# A Long Helix Against a Helical Surface: A Minibinder and an ESAT-6-like Protein

The target was an ESAT-6-like protein from an unclassified Butyrivibrio. The surface covered by the binder was largely helical and mixed in character. Nonpolar side chains, among them Leu16, Val20, Leu27, Leu41, Met71 and Met74, formed its greasy ground, while Lys12, Glu26 and Glu63 set charges beside it. Aromatic residues Trp45, Tyr53 and Phe57 lay toward one end.

Target sequence: MADVNIQVDVKKLRALAESVDKVQTELRESCYSAKGQIDSLKNIWTGEAANTYQTSFQKLMDECNEALTTMGKMVNSLYDSADRYDQVAKDLKNSKDIPKLPTNVFS

The binder was a 70-residue minibinder. Its long first helix supplied most of the contacts, and a loop led to a shorter second helix. In the starting model, binder Tyr12 lay against the target's Trp45 and Tyr53, Leu23 against Leu27 and Cys64, and Phe30 against Val20 and Met71. Near the far end of the first helix, binder Glu40 formed a salt bridge with the target's Lys12.

Starting design: MKKKKLEDEDEYEEMVKESKKELQSSWKEFAELVKLIMEEIDDDDDDDKKFFEEQYETPEAITKAIAKLP

Co-folded model of the target and the binder:
């Protein structure tokens, strides 16, 4: 019986997915907090300098959104991969889990 | 009414710099995690490697994304 490449550590793969999910959550919270603070300044700060900084901030928010999208896709992909590996392992265990390891006079 | 002081510009600039720094830090953590993931699955399983490459282009693309952060 050939060993399947089940040596992928599914537990570690899930832990990595959780770590990516945590990084995404922290970035999202930071972006929302920064946006809220900057929006408060828009009500009281105007002029050419304010417009310049607001444009730069909008670019930054666009970059944050791209990063958040990428992280979210990775989290989904990692959980999908982990589920696939778990299913393969279960299928192999079930096919080997035939009750026929007799303790009779084997030697 | 006394507003639009130099302090407002400094505060705005500081918030933008802080936000860029946090984005850079988060992306660097993400890139490190991608490297660990590729090492975990980039053994003998081309299907898993292709799966990640289709979702995130390549480890090279991730590295380029980090370089784009200010």
């Amino acid at each position: 019986m050939a060993d399947v490449n089940i040596q992928v550590d599914v537990k570690k793969l899930r832990a990595l997915a959780e770590s990516v999910d945590k990084v995404q959550t922290e970035l999202r919270e930071s972006c929302y907090s920064a946006k809220g603070q900057i929006d408060s300044l828009k009500n009281i700060w105007t002029g050419e300098a304010a417009n310049t900084y607001q444009t730069s901030f909008q670019k930054l928010m666009d970059e944050c959104n791209e990063a958040l999208t990428t992280m979210g896709k990775m989290v989904n992909s990692l959980y999908d991969s982990a589920d696939r590996y778990d299913q393969v392992a279960k299928d192999l265990k079930n096919s080997k889990d035939i009750p026929k390891l007799p303790t009779n006079v084997f030697s | 009414m006394k507003k639009k002081k130099l302090e407002d510009e400094d505060e705005y600039e500081e918030m933008v710099k802080e936000s860029k720094k946090e984005l850079q830090s988060s992306w660097k953590e993400f890139a490190e995690l991608v490297k660990l993931i590729m090492e975990e699955i980039d053994d003998d399983d081309d299907d898993d490697k292709k799966f990640f490459e289709e979702q995130y282009e390549t480890p090279e693309a991730i590295t380029k994304a980090i370089a784009k952060l200010p």

Structures and outcomes alike were computed, not measured; the binding effects described here are plausible, but they remain predictions. Each mutant was compared with the incumbent, the best design up to that point.

1. Affinity after Met15 to Leu was predicted to stand level with that of the incumbent, which was kept. Residue 15 sat on the binder's first helix, where Met touched the target's Gln37, Ile38 and Leu41. Leu kept only the contact with Gln37. Both side chains are nonpolar and similar in size, which may be why the exchange cost so little.

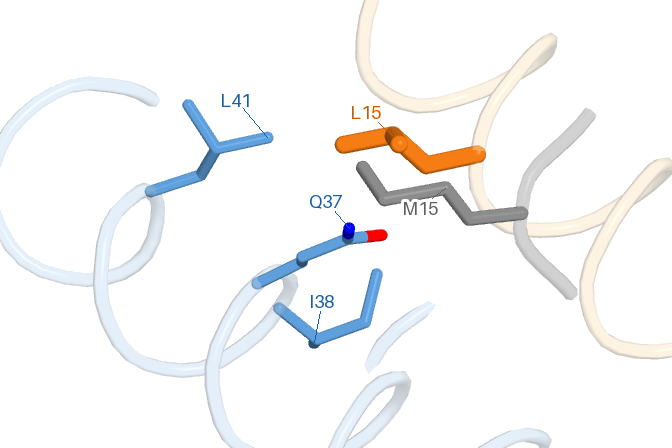
Met15 to Leu in close-up, with the old side chain in gray, the new one in orange and target residues Gln37, Ile38 and Leu41 in blue. Throughout, dashed lines are the polar contacts of just the one model drawn; the description keeps to bonds found in a majority of the models.

2. Here Phe30 to Tyr, Val34 to Ile and Tyr56 to His were examined together. Binding to the target was predicted to be unaffected by them, and the incumbent stayed. On the first helix, Tyr30 kept the target's Met71 and Met74 but lost Val20 and Thr70, while Ile34 gained a firm contact with Met74. On the second helix, His56 lost Tyr56's contacts with Lys73, Met74 and Ser77. The pose also shifted. Gains and losses may have offset one another, but the mutant could not show which mattered.

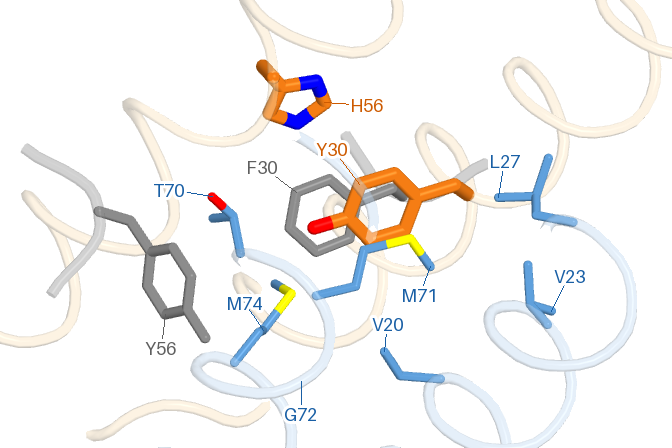
Phe30 to Tyr and Tyr56 to His, with target residues Val20, Val23, Leu27, Thr70, Met71, Gly72 and Met74.

3. When Ser19 to Thr, Ser26 to Met and Asp48 to His were introduced, the complex with the target was predicted to be no different in strength, so none was carried forward. Thr19 settled against the target's Ala34 and Phe57, which Ser19 had only grazed. Met26 added Glu26 to the existing contact with Leu27. On the second helix, His48 exchanged a hydrogen bond to the target's Tyr85 for one to Ser81. The pose shifted, and the added contacts brought no predicted gain; the model did not show why.

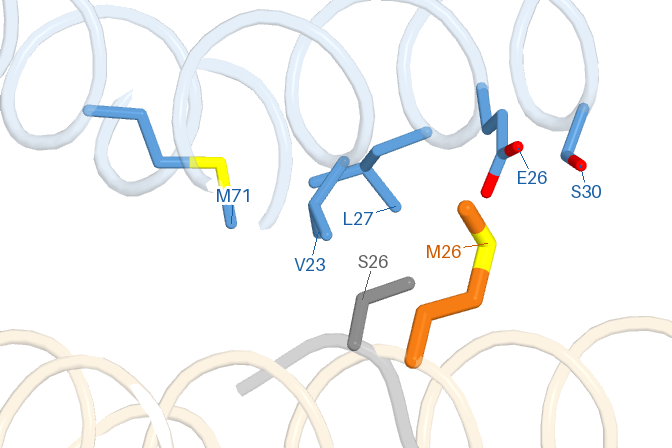
Ser26 to Met, with target residues Val23, Glu26, Leu27, Ser30 and Met71.

4. With Glu29 to Ala in place, binding to the target was predicted to be weaker than for the incumbent, which was retained. Glu29, on the first helix, lay against the target's Val23 and close to Glu26, a residue of like charge. Removing that charge might have been expected to help, yet the prediction went the other way. The mutant's pose was too uncertain for its contacts to be read, so the cause stayed open.

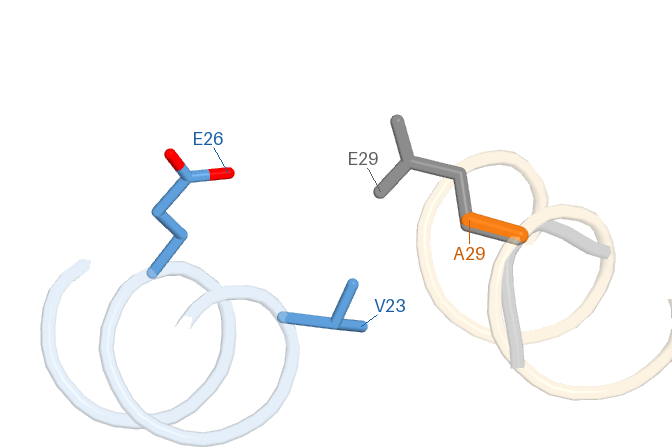
Glu29 to Ala, with target residues Val23 and Glu26.

5. Scoring of Gln55 to Lys against the target placed it below the incumbent in predicted binding, and the mutation was dropped. Gln55, on the second helix, had made only slight contact with the target's Ser77. No reliable pose emerged for the mutant. One tentative inference is that a new positive charge was unwelcome close to the target's own Lys73, but no contact confirmed it.

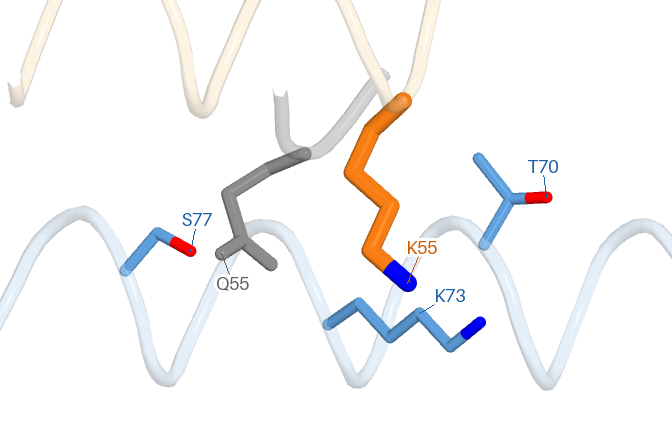
Gln55 to Lys, the mutant laid onto the earlier design's pose, with target residues Thr70, Lys73 and Ser77.

6. Taken on its own, Ser26 to Arg appeared, in the prediction, to favor binding, and the mutant became the new incumbent. Ser26 had touched only the target's Leu27. Arg26 kept that contact and added a salt bridge with the target's Glu26. The pose shifted as well: binder Ser19 gained a hydrogen bond to Gln37 and Leu23 reached Ser30, while Tyr12 lost Ile38 and Gln54. The likeliest reason for the gain was the pairing of opposite charges, something Met26 could not have offered.

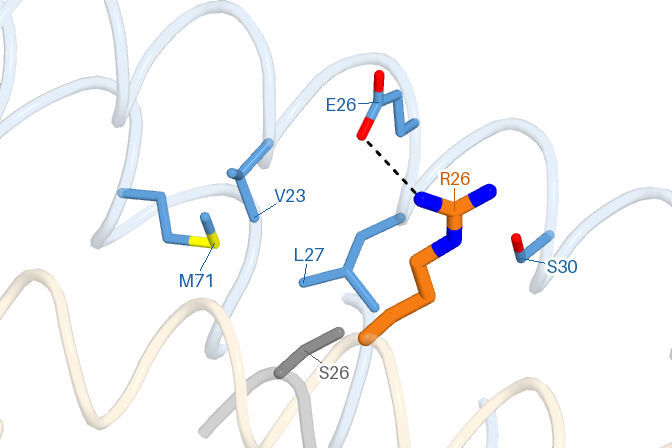
Ser26 to Arg, with target residues Val23, Glu26, Leu27, Ser30 and Met71.

7. Affinity after Ser19 to Asp and Glu40 to Ile was predicted to stand below that of the incumbent, so Ser19 and Glu40 were kept. In the incumbent, Ser19 formed a hydrogen bond to the target's Gln37. Glu40 lay against Lys12 and Leu16 and held a salt bridge with Lys12, a pairing that Ile cannot make. The mutant's pose was not dependable, however, and the two mutations came together, so the loss could not be assigned to either.

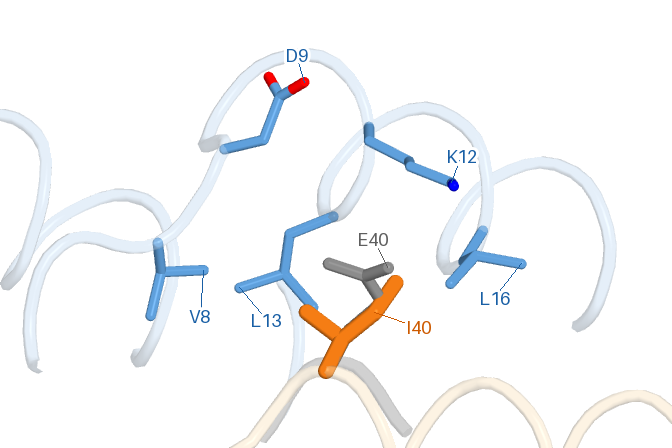
Glu40 to Ile, with target residues Val8, Asp9, Lys12, Leu13 and Leu16.

8. Here Glu13 to Met and Ser19 to Asp were examined as a pair. Binding to the target was predicted to be unaffected by them, and the incumbent remained in place. Glu13, on the first helix, had no lasting contact with the target; Met13 lay against Trp45. Asp19 preserved the hydrogen bond to Gln37 and added contact with Ala34. Asp at position 19 was therefore compatible with an unchanged prediction, though the contacts did not explain why the extra ones brought no benefit.

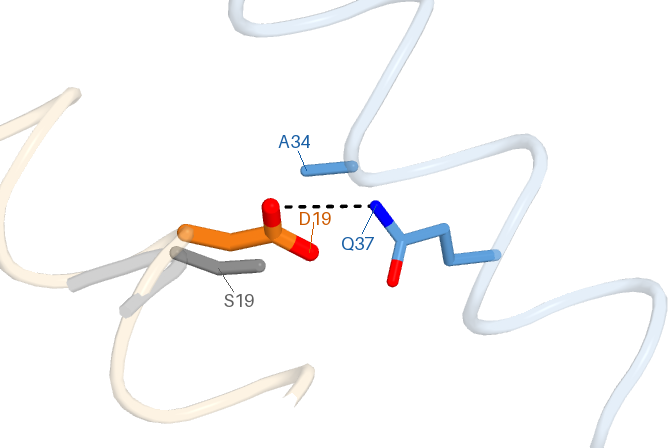
Ser19 to Asp, with target residues Ala34 and Gln37.

9. When Glu13 to Met and Trp27 to Phe were introduced, the complex with the target was predicted to be tighter, and both mutations were carried forward. Met13 again touched the target's Trp45. Phe27, also on the first helix, kept Trp27's contacts with Leu27, Cys64 and Ala67 but gave up Met71. A smaller aromatic ring may have suited this nonpolar spot better. Since Met13 had brought no gain alongside Asp19, Phe27 was a candidate for the credit, but no mutant tested it alone.

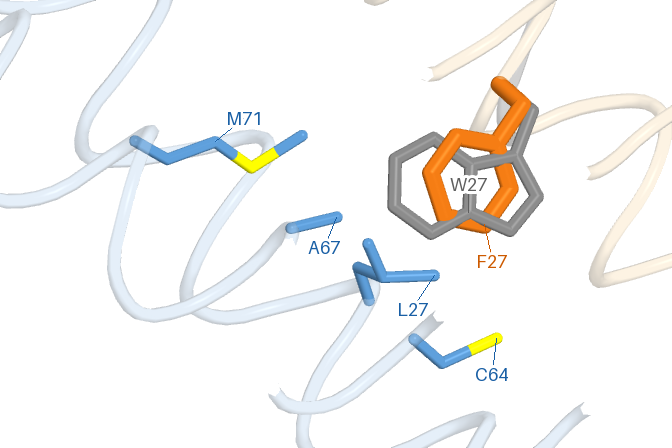
Trp27 to Phe, with target residues Leu27, Cys64, Ala67 and Met71.

10. With Pro70 to Ala in place, binding to the target was predicted to be weaker than for the incumbent, and Pro70 was kept. This residue ended the chain, in a loop, where it lay against the target's Tyr53. Ala70 held no steady contact. Elsewhere binder Glu40 lost Leu16 and Ile62 lost Cys64, although Glu29 regained Val23. The smaller side chain probably offered too little nonpolar surface to hold the tail against Tyr53.

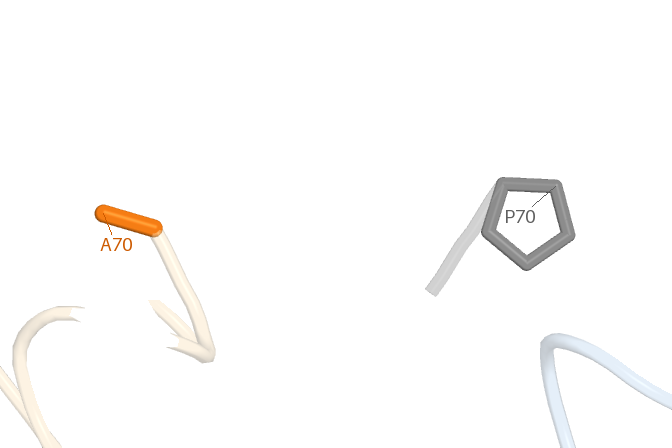
Pro70 to Ala, the old binder laid onto the new pose, with no target residue close enough to be drawn.

11. Scoring of Glu9 to Arg and Val16 to Leu against the target placed the mutant above the incumbent in predicted binding, and it took the incumbent's place. Both residues were on the first helix. Glu9 had lain against the target's Trp45 with a hydrogen bond to it; Arg9 lay against both Leu41 and Trp45. Leu16 kept Tyr53, lost Ile38, and gained Gln37 and Phe57. Longer side chains probably covered more of this partly aromatic surface, but the share of each mutation was not resolved.

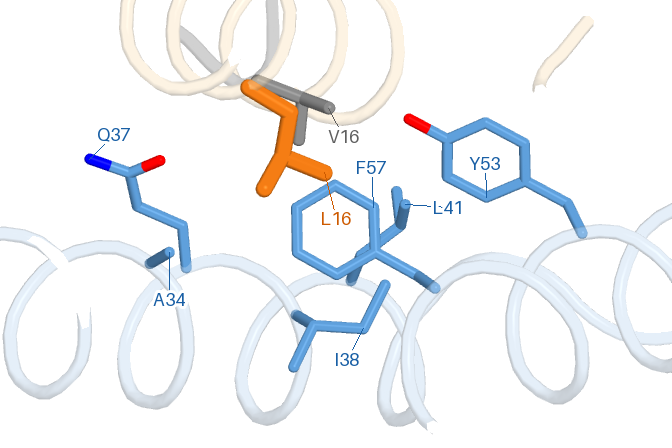
Val16 to Leu, with target residues Ala34, Gln37, Ile38, Leu41, Tyr53 and Phe57.

12. Taken together, Arg9 to Thr, Leu33 to Trp and Leu69 to Tyr appeared to disfavor binding, with a large predicted loss, and all three were rejected. In the incumbent, Arg9 touched the target's Leu41 and Trp45, Leu33 touched Ser19 and Val20 from the first helix, and Leu69, in the final loop, touched Tyr53, Ser56 and Phe57. The mutant gave no trustworthy pose. Trp33 may simply have been too bulky for its site, but the three changes could not be separated.

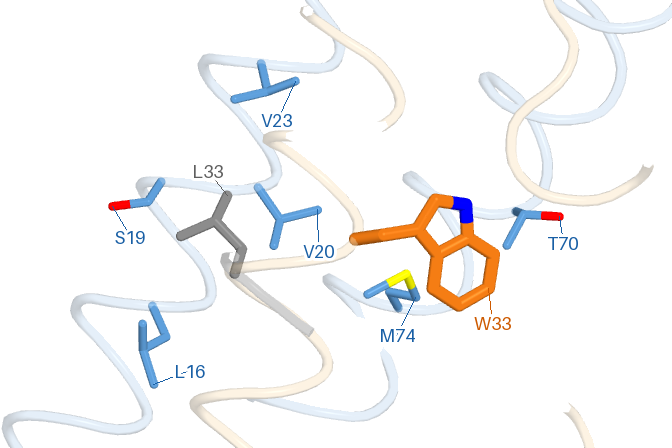
Leu33 to Trp, the mutant laid onto the earlier design's pose, with target residues Leu16, Ser19, Val20, Val23, Thr70 and Met74.

13. Affinity after Met15 to Leu and Glu40 to Ile was predicted to stand level with that of the incumbent, which was kept. Leu15 held the same contact with the target's Gln37 as Met15 had. Ile40 gave up the salt bridge with Lys12, stayed against Lys12 and Leu16, and gained Leu13. Added nonpolar contact may have made up for the lost charge pairing.

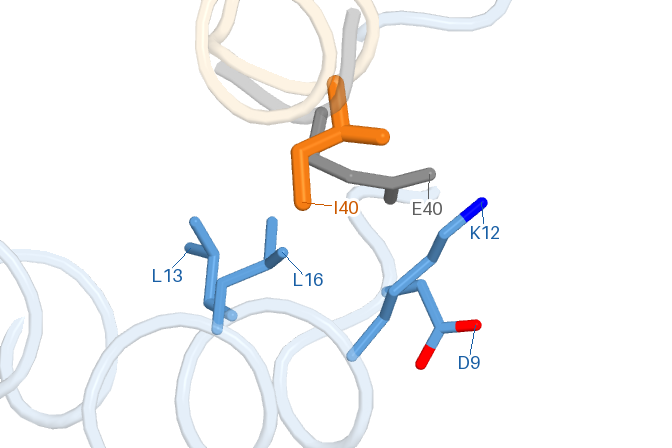
Glu40 to Ile, with target residues Asp9, Lys12, Leu13 and Leu16.

14. Here Arg9 to Glu, Ser19 to Ala and Glu29 to Phe were examined together. Binding to the target was predicted to be diminished by them, and the incumbent stood. Glu9 recovered a hydrogen bond to Trp45 but lost Leu41. Ala19 lost the hydrogen bond to Gln37, having no polar group in its side chain to make one. Phe29 still lay against Val23 and no longer placed a charge near Glu26, yet this did not rescue the mutant. The individual costs remained unknown.

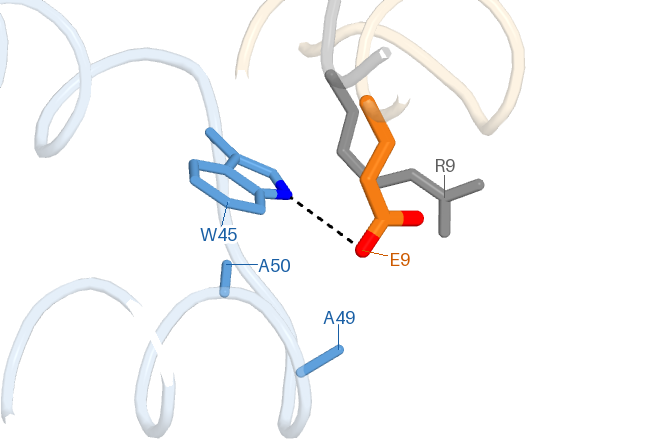
Arg9 to Glu, the old binder laid onto the new pose, with target residues Trp45, Ala49 and Ala50.

15. When Asp45 to Glu and Leu69 to Arg were introduced, the complex with the target was predicted to be weaker, and neither was adopted. Asp45, in the loop between the binder's helices, had formed a salt bridge with the target's Arg84 and a hydrogen bond to Tyr85; Glu45 held neither. Arg69 left Tyr53, Ser56 and Phe57 and only skimmed Glu63. The pose shifted too. A charged side chain was probably a poor substitute for Leu beside Phe57, but the two losses were not separated.

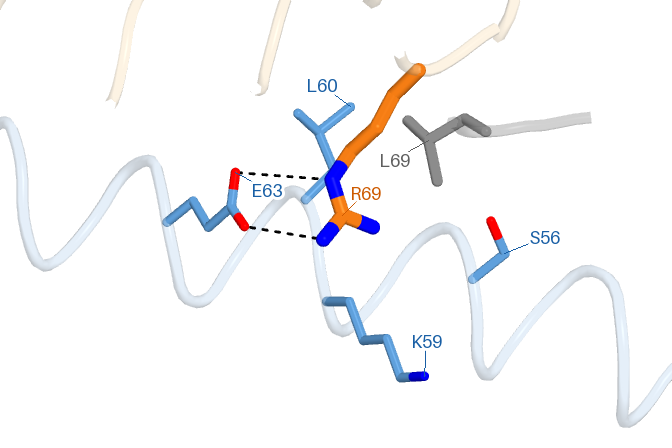
Leu69 to Arg, the old binder laid onto the new pose, with target residues Ser56, Lys59, Leu60 and Glu63.

16. With Phe27 to Tyr and Ile66 to Phe in place, binding to the target was predicted to be weaker than for the incumbent, which was retained. Tyr27 touched the same target residues as Phe27: Leu27, Cys64 and Ala67. Phe66, on the second helix, likewise kept Ile66's contact with Leu60. The contacts therefore did not explain the loss. Tyrosine's added hydroxyl may have been ill suited to nonpolar surroundings, though Phe66 could equally have been responsible.

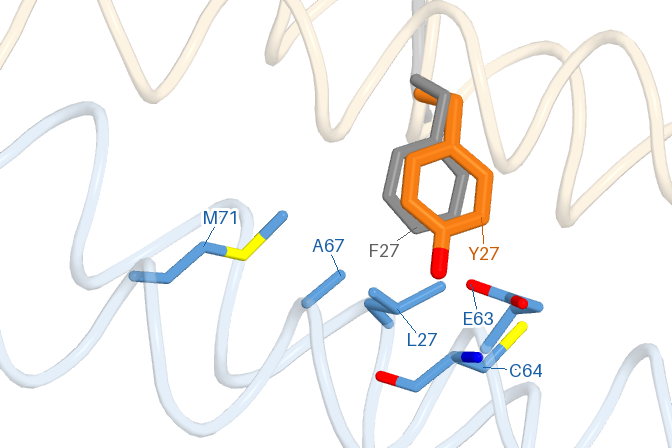
Phe27 to Tyr, with target residues Leu27, Glu63, Cys64, Ala67 and Met71.

17. Scoring of Asp44 to Arg, Ala61 to Lys and Ala65 to Lys against the target placed the mutant above the incumbent in predicted binding, and all three mutations were carried forward. Arg44, in the loop between the helices, lay against the target's Phe106, where Asp44 had made no steady contact. On the second helix, Lys65 formed a salt bridge with Glu63, while Lys61 found no steady partner. Opposite charges at position 65 offered the plainest reason for the gain, but the contribution of each mutation was not isolated.

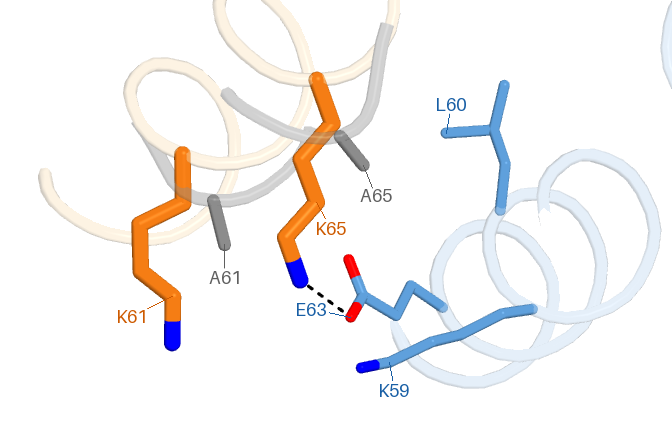
Ala65 to Lys and Ala61 to Lys, with target residues Lys59, Leu60 and Glu63.

18. Taken together, Leu33 to Ile, Leu36 to Gln and Glu40 to Ile appeared, in the prediction, to disfavor binding, and the incumbent was kept. All three lay on the first helix. Ile33 exchanged the target's Val23 for Leu16. Gln36 still touched Leu16, but as a polar side chain against a nonpolar one, a likely mismatch. Ile40 lost both the salt bridge with Lys12 and the contact with Leu16. Binder Arg44 also lost Phe106. No single change could be blamed.

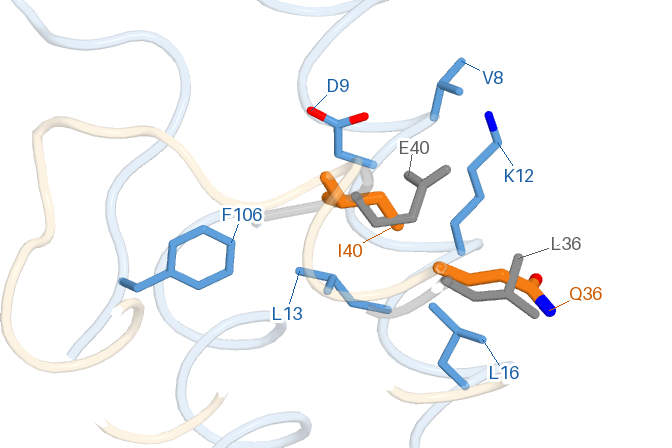
Glu40 to Ile and Leu36 to Gln, with target residues Val8, Asp9, Lys12, Leu13, Leu16 and Phe106.

19. Affinity after Leu23 to Ala was predicted to stand far below that of the incumbent, and Leu23 was kept. This residue, on the first helix, lay against the target's Ser30. Ala23 made only faint contact with Leu27 and Cys64. Binder Leu33 also lost Val23, and Thr58 lost Ala67. With only one mutation made, the large loss could be traced to position 23, probably because Ala offered much less nonpolar surface.

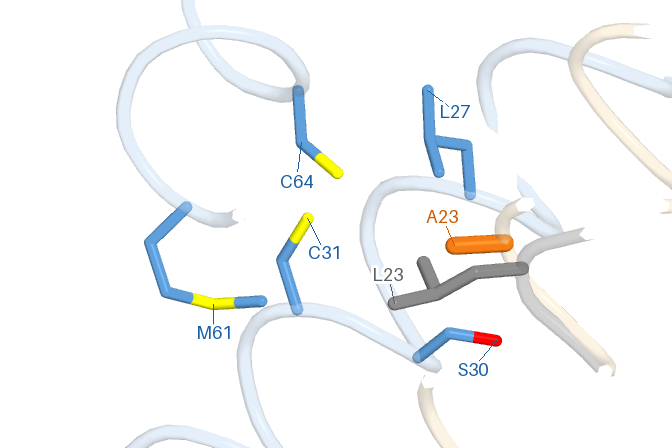
Leu23 to Ala, with target residues Leu27, Ser30, Cys31, Met61 and Cys64.

The overall best was the mutant that brought in Arg44, Lys61 and Lys65, on top of the earlier Arg9, Met13, Leu16, Arg26 and Phe27. Its binding was predicted to be far stronger than that of the starting design, and its modelled interface was confident.

Final design: MKKKKLEDRDEYMEMLKESKKELQSRFKEFAELVKLIMEEIDDRDDDDKKFFEEQYETPEKITKKIAKLP

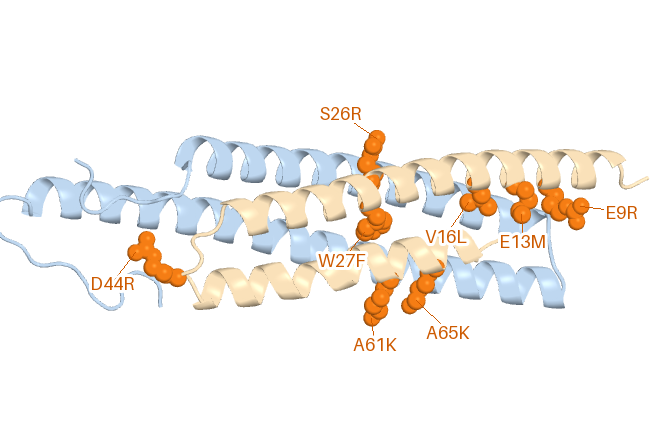
The whole final complex, with the target in pale blue, the binder in pale orange and the side chains that differ from the start as orange spheres.

What this target wants from a binder, as far as the predictions show, is a long helix with a nonpolar face and well-placed charges at its edges. The clearest evidence came from single mutations. Position 23 favored Leu, and trimming it to Ala was very costly. Position 26 favored Arg, facing the target's Glu26. Pro70 was preferred to Ala against Tyr53. Glu29 and Gln55 were better left alone, although the contacts did not fully explain why.

Other lessons are less certain, because the mutations came in groups. The predictions favored Phe at position 27, with Trp and Tyr both in the weaker member of their comparisons. They also favored Arg9, Met13 and Leu16 near the target's aromatic end. Lys65, opposite Glu63, and Arg44, beside Phe106, belonged to a favorable group, whereas Lys61 had no visible contact to recommend it. Leu at positions 33 and 69 and Asp at position 45 remained the safer choices, since every group that altered them lost predicted affinity.

Some positions were forgiving. Met15 and Leu15 looked interchangeable. Ser19 was never improved upon, though Thr and Asp each appeared in mutants that held level. Glu40 paired well with Lys12, yet Ile there was level in one group and part of a loss in two others.

The predictions advise against shrinking nonpolar side chains at the center of the interface, putting a charge where Leu69 meets Phe57, or assuming that an extra contact must mean stronger binding.